# Nanobody substitutions at a helix-and-loop site on a DUF6973 domain-containing protein

The target was the DUF6973 domain-containing protein from *Plastoroseomonas hellenica*, and the binder was a nanobody, a single antibody domain. The site posed a mixed chemical problem. Small greasy side chains lay among acidic and basic ones, on helices and the loops beside them, so a binder had to cover an oily surface while placing its own charges with care. All structures and binding outcomes reported here were computed; none was measured in a laboratory.

Target sequence: MTGIIKTLMAMNPTERSTLWSVLTANPRNALVLKEAHSEALSWSKVISYAFLKDLPEAQKEERAEASRNNGPADAVRHGYWSALLSSKLSYNDAMRVVFAHEADQIRSEDPLVKLASTMDLHNNQVGLDIGALAKGAANEVLREAVLKALFEGRLRFIEPKTGKLVPTKSLQPSS

Starting nanobody sequence: QVQLQESGGGLVQAGGSLRLSCAASGNITSNTPYGWYRQAPGKEREFVAAIDRYGSTYYADSVKGRFTISRDNAKNTVYLQMNSLKPEDTAVYYCASGYGKYWGQGTQVTVSS

A model of the two together, with the target as the first chain:
């Protein structure tokens, strides 16, 4: 209870209210929400280093960090997070949580914040569709499906060179 | 407003093959996504395979390489080709659409050892 209250207070007001309603409707949803967040974050960090083995160590972290910040690994994180939610929650609850997470940012007057939130909403929708189709599937199935979406150009990232929202092609920002 | 009807189930020996069909009607398009699920007695319904609006396919690890989902938009029919069947595949198989909103009645598949 105390840990849940602390987590809720760190969220934007829309996200807080939405998560409270989802948690009070079914307390098992608390575990789903916590595990989905942790699982998506952990996996995106691991795959942000994919295809970097040939680089000097000093460059690997720079490239991985770029991928995790509005890059392809960030797109995978949002797609996988959303897929985990729609796979384990009702589609409506998953959609409400995903939208509430971006609610304040999409209305920002800062063009960069708004663009990033637009990217995240797109990638979240791809993930919601995957998880809803593969309801209850093992995490590996969802991860594979999100990577397939990435390589097929169905996810979006912000290309560092142009500052534009573009389809994904690989796990690194430029290739 | 989607109706789904499975067919093609039956009894088959281990190692054999079956093709399940799911006839879809109602408010559907060529991009309507479909899933196959199965439920064995005393167990929860589990994911088997799906085909999304883009034609991409997804499979549970337990069936990957043995089962193939496909779609014939001219007939509004979704198929599950099941090869190298095992006794563990014995279940009622369900077709679903609308992200779990619409379900067929199911078709029994029984794999004898």
């Amino acid at each position: 209870m105390t840990g849940i209250i602390k987590t809720l207070m760190a969220m934007n007001p829309t996200e807080r209210s939405t998560l409270w309603s989802v948690l009070t409707a079914n307390p098992r949803n608390a575990l789903v929400l916590k595990e989905a967040h942790s699982e998506a974050l952990s996996w995106s960090k691991v795959i942000s280093y994919a295809f970097l083995k040939d680089l000097p160590e000093a460059q690997k972290e720079e490239r991985a960090e770029a991928s995790r910040n509005n890059g392809p690994a960030d797109a995978v994180r949002h797609g996988y997070w959303s897929a985990l939610l729609s796979s384990k929650l009702s589609y409506n609850d998953a959609m409400r949580v995903v939208f509430a997470h971006e609610a304040d940012q999409i209305r920002s007057e800062d063009p960069l914040v708004k663009l990033a939130s637009t990217m995240d909403l797109h990638n979240n929708q791809v993930g919601l569709d995957i998880g809803a189709l593969a309801k209850g599937a093992a995490n590996e199935v969802l991860r594979e499906a999100v990577l397939k979406a990435l390589f097929e150009g169905r996810l979006r990232f912000i290309e560092p060179k142009t500052g534009k929202l573009v389809p994904t092609k690989s796990l690194q920002p430029s290739s | 407003q989607v109706q789904l009807q499975e067919s093609g189930g039956g009894l088959v020996q281990a190692g054999g093959s079956l093709r399940l069909s799911c006839a879809a009607s109602g408010n559907i398009t060529s991009n309507t996504p479909y899933g196959w699920y199965r439920q064995a007695p005393g167990k929860e319904r589990e994911f088997v395979a799906a085909i999304d609006r883009y034609g991409s396919t997804y499979y549970a690890d337990s069936v990957k390489g043995r089962f193939t989902i496909s779609r014939d938009n001219a007939k509004n029919t979704v198929y599950l080709q099941m090869n190298s069947l095992k006794p563990e595949d014995t279940a009622v198989y369900y077709c679903a659409s609308g992200y779990g909103k619409y379900w067929g009645q199911g078709t029994q598949v029984t794999v004898s050892s």

Residues were numbered sequentially along each chain, not by an antibody scheme. On the target, Ile130, Ala132, Leu133, Ala145 and Ala149 lay in helices, with Ala134 and Ala137 in loops. Around them stood the acids Asp129, Glu140, Glu144 and Glu152 and the bases Lys135, Lys148 and Arg154. In the starting model, the nanobody's Arg53, Asp52 and Lys64 formed salt bridges with the target's Asp129, Arg154 and Glu144. Its Tyr99 lay against Asp129, Ala132 and Leu133, and its Asp61 sat uncomfortably near Glu140, another acid. Each variant below carried one substitution and was compared with the working design, the best found up to that point.

1. The first variant changed Ser56 to Leu, in the second binding loop (CDR2). It brought a large predicted loss, and the starting design was kept. Ser56 had hydrogen-bonded to the target's Glu152. Leu is greasy and cannot replace that bond through its side chain, which may have contributed. The model settled on no dependable placement for the variant, so no new contacts could be read.

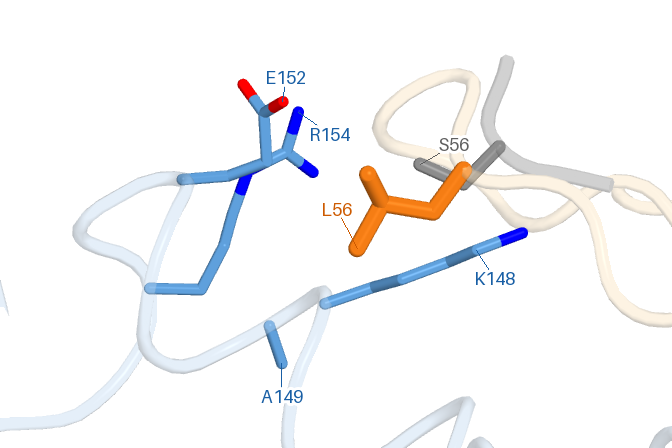
Close-up of Ser56 to Leu, with the old side chain in gray, the new one in orange and the target's Lys148, Ala149, Glu152 and Arg154 in blue. In every panel, a dashed line is a polar contact in that particular model; the description keeps to bonds found in a majority of the models.

2. The next variant replaced Tyr54, also in CDR2, with Arg. By the model it was less likely to bind, and the substitution was dropped. Tyr54 had rested against the target's Arg154. The new side chain carried the same positive charge as that neighbor, so repulsion is a reasonable inference, although the variant's pose was too uncertain to show it.

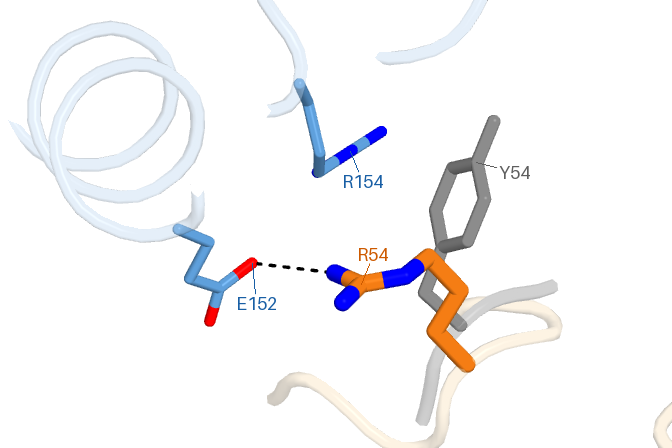
Close-up of Tyr54 to Arg, with the target's Glu152 and Arg154.

3. Arg53 to Ser was tried next, one position earlier in the same loop. The modelled interaction became much weaker, and Arg53 was retained. In the working design this residue had formed a salt bridge with the target's Asp129. Ser is short and uncharged and cannot form one, which probably explains part of the loss. Where the variant would sit remained unclear.

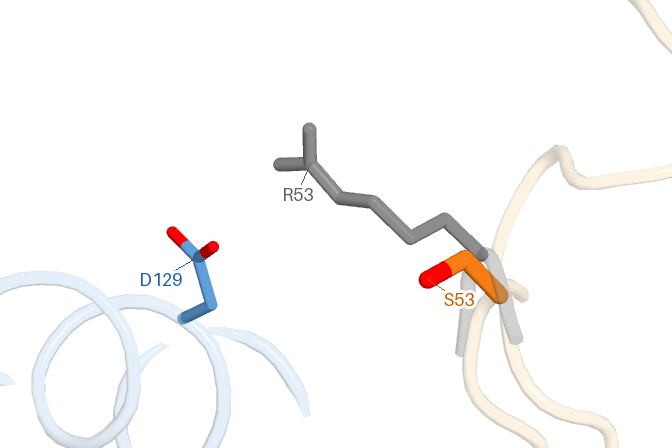
Close-up of Arg53 to Ser, with the target's Asp129.

4. In this variant Tyr58, near the end of CDR2, became Ile. A large predicted gain followed, and the variant became the working design. Tyr58 had lain against the target's Ala145; Ile58 touched both Ala145 and Ile130. A plausible reading is that a compact side chain, branched close to the backbone and without a hydroxyl, suited this greasy spot. The gain came even though the nanobody's Asp61 now sat close to the target's Glu144, a pairing of like charges.

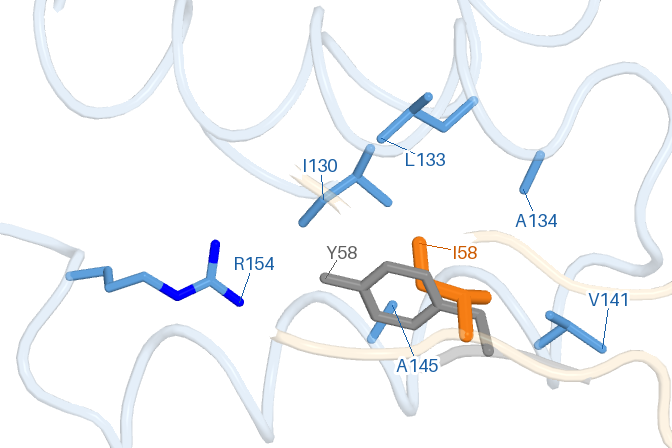
Close-up of Tyr58 to Ile, with nearby target residues including Ile130, Ala134 and Ala145.

5. With Ile58 in place, Pro33 in the first binding loop (CDR1) was changed to Trp. The model predicted a large loss, and Pro33 stayed. Pro33 had made a small greasy contact with the target's Leu133. Trp is also largely greasy but far bulkier, so lack of room is the likelier inference. The variant had no trustworthy pose in which to check this.

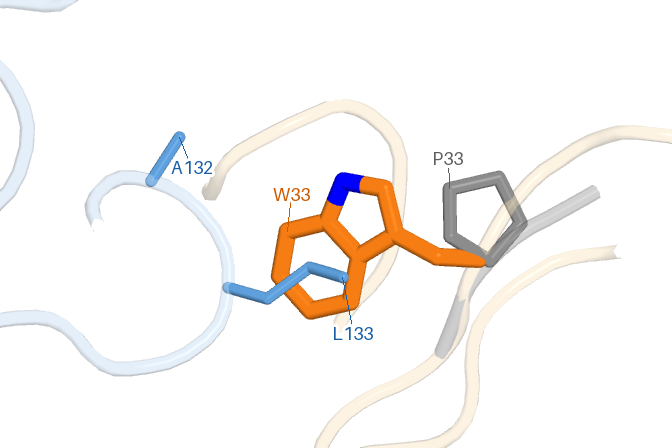
Close-up of Pro33 to Trp, the variant laid onto the earlier design's pose, with the target's Ala132 and Leu133.

6. Tyr99, in the third binding loop (CDR3), was then cut back to Gly. This variant was much less likely to bind, by the model, and was not carried forward. Tyr99 had covered the target's Tyr91, Asp129, Ala132 and Leu133 and had also hydrogen-bonded to Asp129. Gly has no side chain to do either job, and that absence is the simplest inferred cause. No reliable arrangement emerged for the variant.

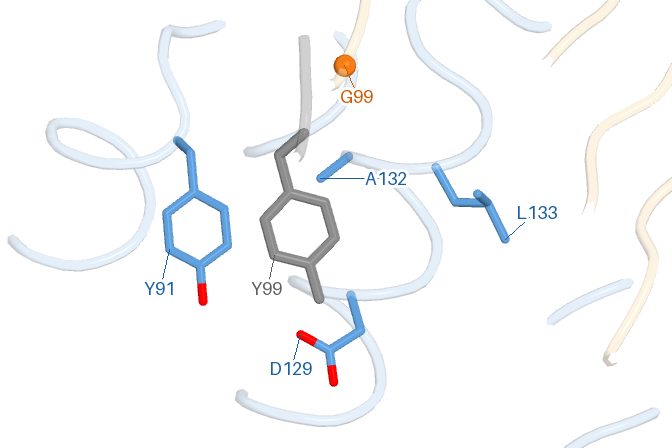
Close-up of Tyr99 to Gly, with the target's Tyr91, Asp129, Ala132 and Leu133.

7. Position 53 was revisited with a larger side chain, Arg53 to Tyr. Again there was a large predicted loss, and Arg53 remained. Tyr restored the bulk that Ser had lacked, but not the positive charge that had paired with the target's Asp129. Taken together, the two variants suggest that charge mattered here more than size, though neither gave a pose firm enough to confirm it.

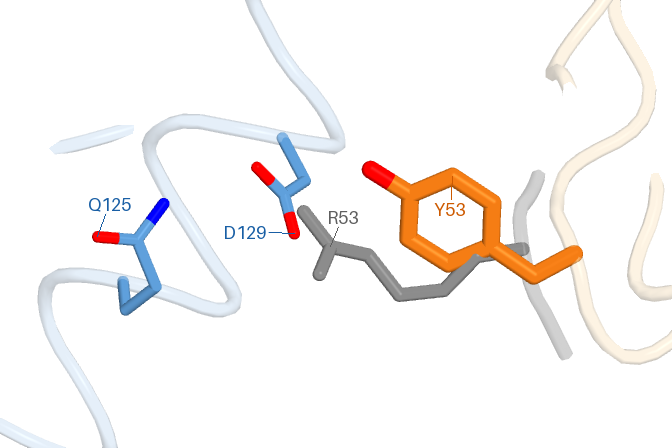
Close-up of Arg53 to Tyr, with the target's Gln125 and Asp129.

8. Ser56 to Leu was tested a second time, now in a nanobody carrying Ile58. The modelled interaction grew stronger, and the variant became the working design. The hydrogen bond to the target's Glu152 was gone, but Leu56 now lay against Ala149 and Lys148, whose long carbon chain can also take a greasy neighbor. The same substitution had failed beside Tyr58, so its predicted value appeared to depend on its surroundings. How Ile58 made the difference is not evident from the contacts.

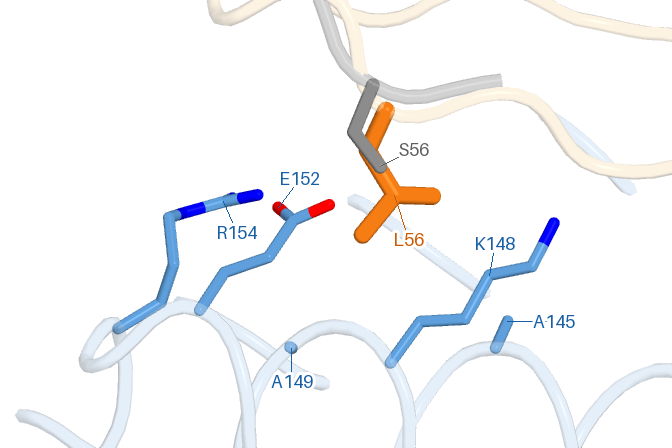
Close-up of Ser56 to Leu in the design carrying Ile58, with the target's Ala145, Lys148, Ala149, Glu152 and Arg154.

9. Ile58 was next exchanged for Leu. The result was a large predicted loss, so Ile58 was kept. In the working design it had touched the target's Ile130, Ala134 and Ala145. Leu has the same atoms and similar greasiness but branches one carbon farther from the backbone. Side-chain shape, not greasiness alone, therefore seems to have mattered, although the variant could not be placed with confidence.

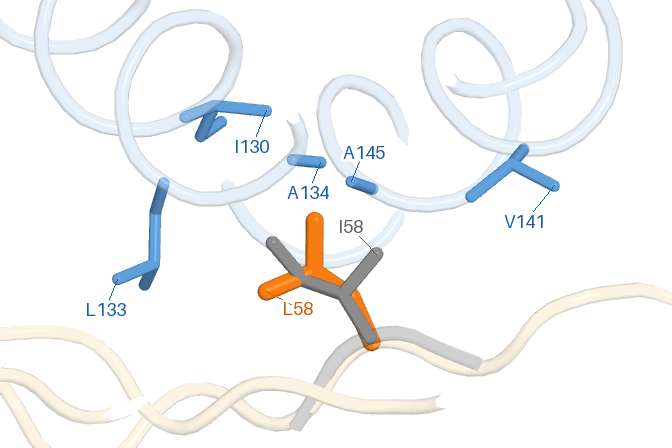
Close-up of Ile58 to Leu, with the target's Ile130, Leu133, Ala134, Val141 and Ala145.

10. Tyr99 in CDR3 was changed once more, this time to Ile. By the model the variant was far less likely to bind, and Tyr99 stayed. Tyr99 had lain against the target's Asp129, Ala132 and Leu133; Ile99 kept only Ala132 among these and touched Tyr91 instead. Leu56 also picked up a contact with Arg154, which did not rescue the variant. Ile is greasy but lacks the broad ring and hydroxyl of Tyr, a likely part of the cost.

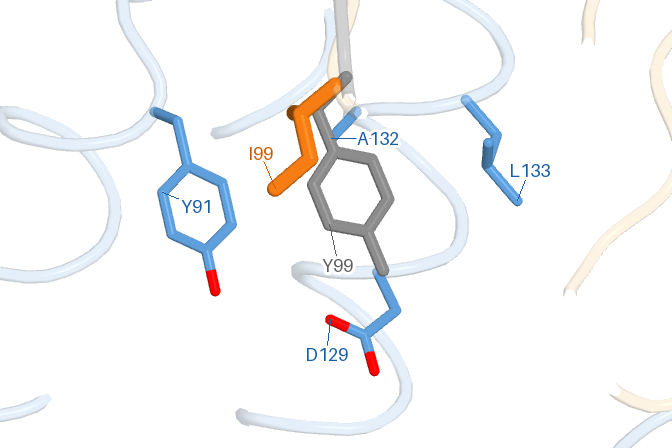
Close-up of Tyr99 to Ile, with the target's Tyr91, Asp129, Ala132 and Leu133.

11. Attention moved to Ile51, in CDR2 at the edge of the interface, which became Phe. A predicted loss resulted, and the working design was unchanged. Both side chains came only marginally near the target's Leu133. Elsewhere, Ile58 lost its contact with Ala134, while the backbone of Tyr54 gained a hydrogen bond to Arg154. The extra bulk of Phe may have disturbed the loop, but this is only an inference.

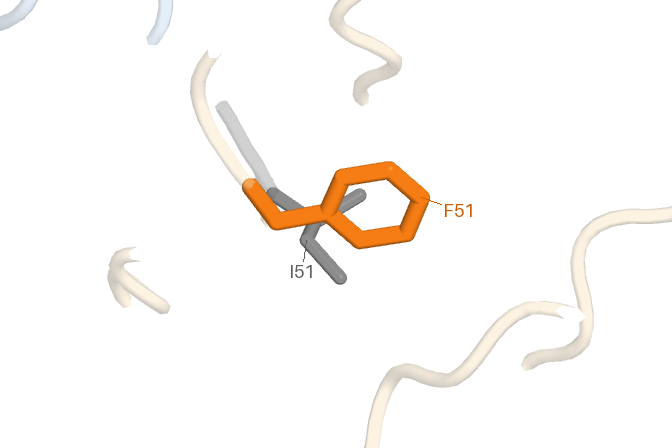
Close-up of Ile51 to Phe; no target residue is close enough to be drawn.

12. Ile51 to Tyr followed at the same position. The modelled interaction was weaker, and Ile51 was kept. Tyr51, like Ile51, had only a marginal approach to Leu133, and Ile58 again gave up Ala134. Tyr adds a hydroxyl to an aromatic ring much like that of Phe, and this polar group brought no listed contact with the target. Bulk remained the simplest shared explanation.

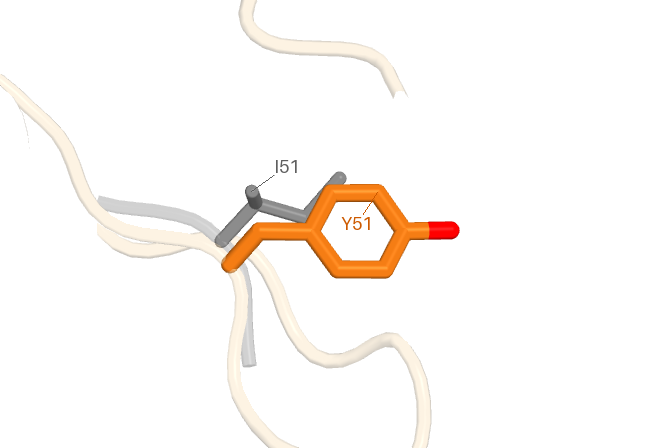
Close-up of Ile51 to Tyr; no target residue is close enough to be drawn.

13. The largest aromatic residue came next, as Ile51 to Trp. This time the predicted loss was large, and the substitution was discarded. The model nevertheless showed new contacts: the backbone of Tyr54 hydrogen-bonded to the target's Arg154, and Leu56 reached Ile130. Ile58 lost Ala134. Gaining contacts therefore did not guarantee a better prediction. That the bulkiest side chain fared worst is consistent with limited room around position 51.

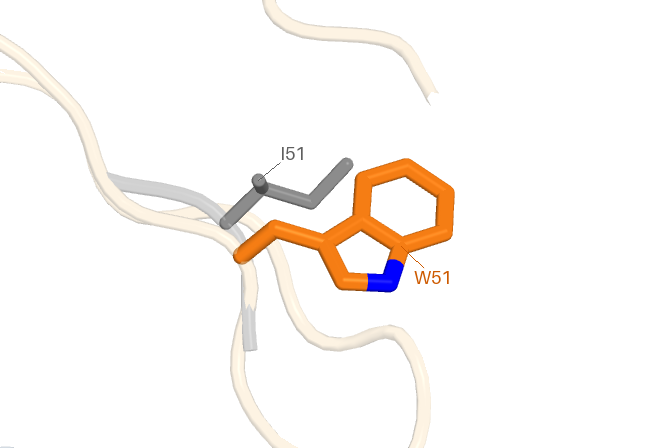
Close-up of Ile51 to Trp; no target residue is close enough to be drawn.

14. Tyr59, beside the important Ile58, was replaced by Arg. The variant was less likely to bind, by the model, so Tyr59 stayed. Both residues sat at the margin of the interface, only just within reach of the target's Val141, and no other contact changed. The contacts do not explain the loss. Arg exchanged an aromatic ring for a positive charge, but which feature mattered cannot be told.

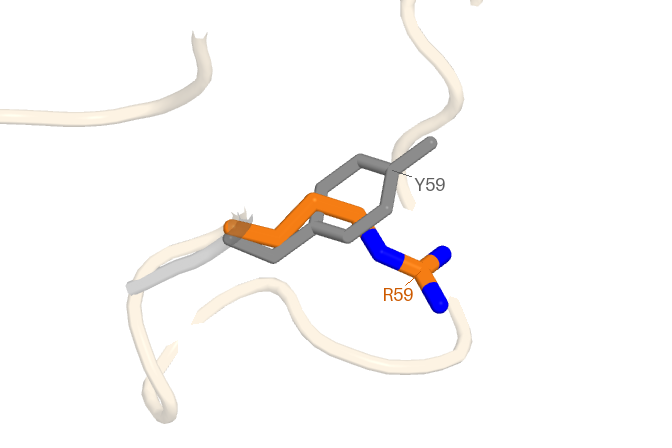
Close-up of Tyr59 to Arg; no target residue is close enough to be drawn.

15. Thr57, between Leu56 and Ile58, was changed to Glu. Predicted binding was essentially unchanged, and the working design was left as it was. The nanobody's backbone at position 57 hydrogen-bonded to the target's Lys148 before and after, which may explain the tolerance, since a backbone bond need not depend on the side chain. Ile58 lost Ala134 here too, so losing that contact did not by itself bring a predicted penalty.

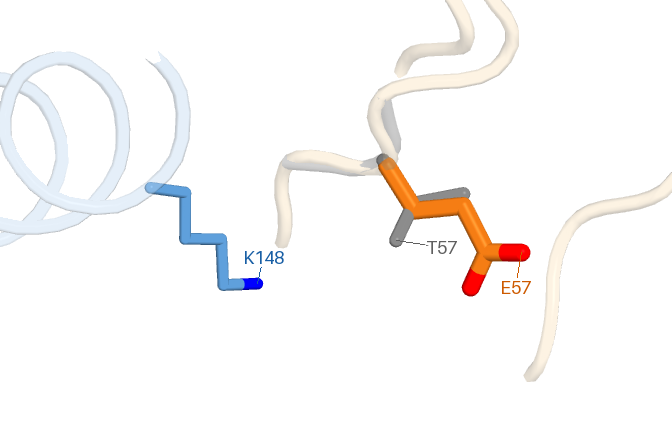
Close-up of Thr57 to Glu, with the target's Lys148.

16. Leu56 was then trimmed to Gly. The modelled interaction weakened greatly, and Leu56 was retained. Its contacts with the target's Lys148 and Ala149 vanished, and Gly56 made no lasting contact in their place. Ile58 also lost Ala134. The missing greasy side chain is the likeliest cause, though Gly also makes a loop more flexible, and this variant cannot separate the two effects.

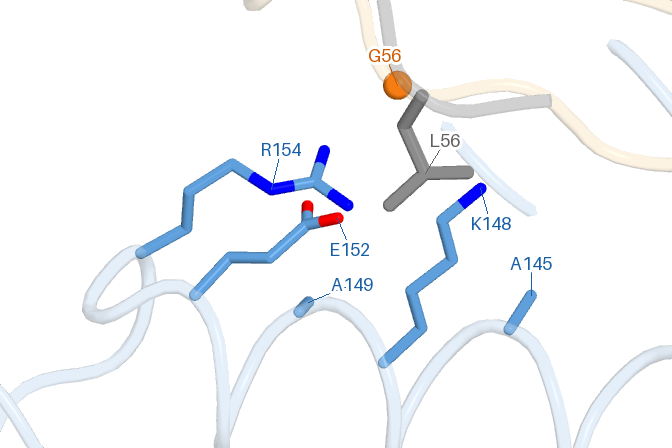
Close-up of Leu56 to Gly, with the target's Ala145, Lys148, Ala149, Glu152 and Arg154.

17. In CDR1, Tyr34 was changed to Asp. The model gave a predicted gain, and the variant became the working design. Tyr34 had only skirted the target's Leu133, whereas Asp34 made closer contact with it. At the same time, Pro33 lost Leu133 and Ile58 lost Ile130. A charged side chain is not an obvious partner for greasy Leu, so the contacts leave the gain unexplained.

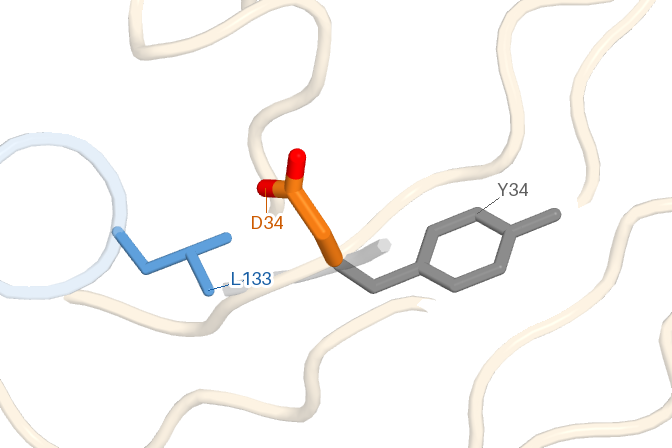
Close-up of Tyr34 to Asp, with the target's Leu133.

18. Finally, Ile58 was returned to the original Tyr, now alongside Leu56 and Asp34. This produced a large predicted loss, and Ile58 was kept. Ile58 had been touching the target's Ala134 and Ala145. Tyr is larger and carries a polar hydroxyl, so a poor fit in this greasy spot is a fair inference. It agrees with the earlier gain from Tyr58 to Ile, although the variant's own pose was unreliable.

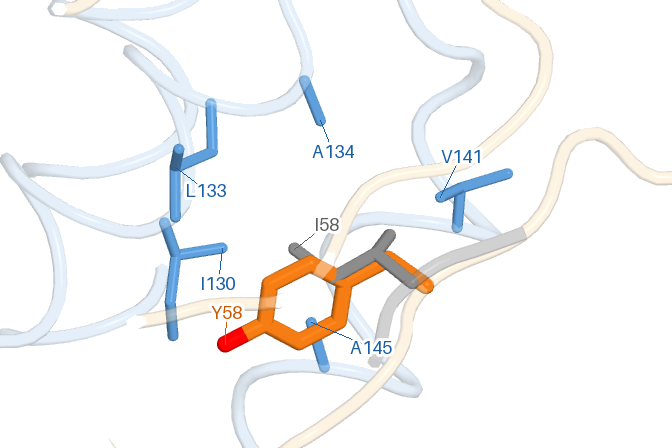
Close-up of Ile58 to Tyr, with the target's Ile130, Leu133, Ala134, Val141 and Ala145.

The best design overall was therefore the variant with Ile58, Leu56 and Asp34, whose predicted binding was far stronger than that of the starting nanobody.

Final nanobody sequence: QVQLQESGGGLVQAGGSLRLSCAASGNITSNTPDGWYRQAPGKEREFVAAIDRYGLTIYADSVKGRFTISRDNAKNTVYLQMNSLKPEDTAVYYCASGYGKYWGQGTQVTVSS

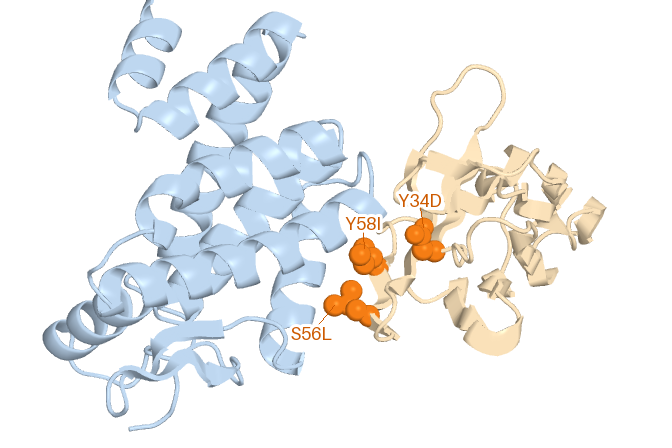
The whole final complex, with the target in pale blue, the nanobody in pale orange and the side chains that differ from the start shown as orange spheres.

For this target, the predictions favored a compact greasy surface framed by well-placed polar groups. Position 58 called for Ile against Ala134 and Ala145; Leu and Tyr both brought large predicted losses. Position 56 favored Leu against Lys148 and Ala149, but only once Ile58 was present, and Gly was a poor substitute. Position 99 needed the ring and hydroxyl of Tyr, since neither Gly nor Ile sufficed. Asp34 was favored for reasons the contacts do not reveal.

Charge had to be matched to its neighbor. Arg53 outperformed Ser and Tyr when it faced Asp129, though that salt bridge was not among the contacts of the final model, so its role there is less certain. A positive charge at position 54, near Arg154, is best avoided. Bulky aromatic residues were unfavorable at position 51, as was Trp at position 33. Position 57 tolerated Glu, while Tyr59 was preferred to Arg without a clear reason. Tyr37, Phe47, Asp52 and Lys64 also made contacts in the final model, but they were never varied, so their importance remains untested.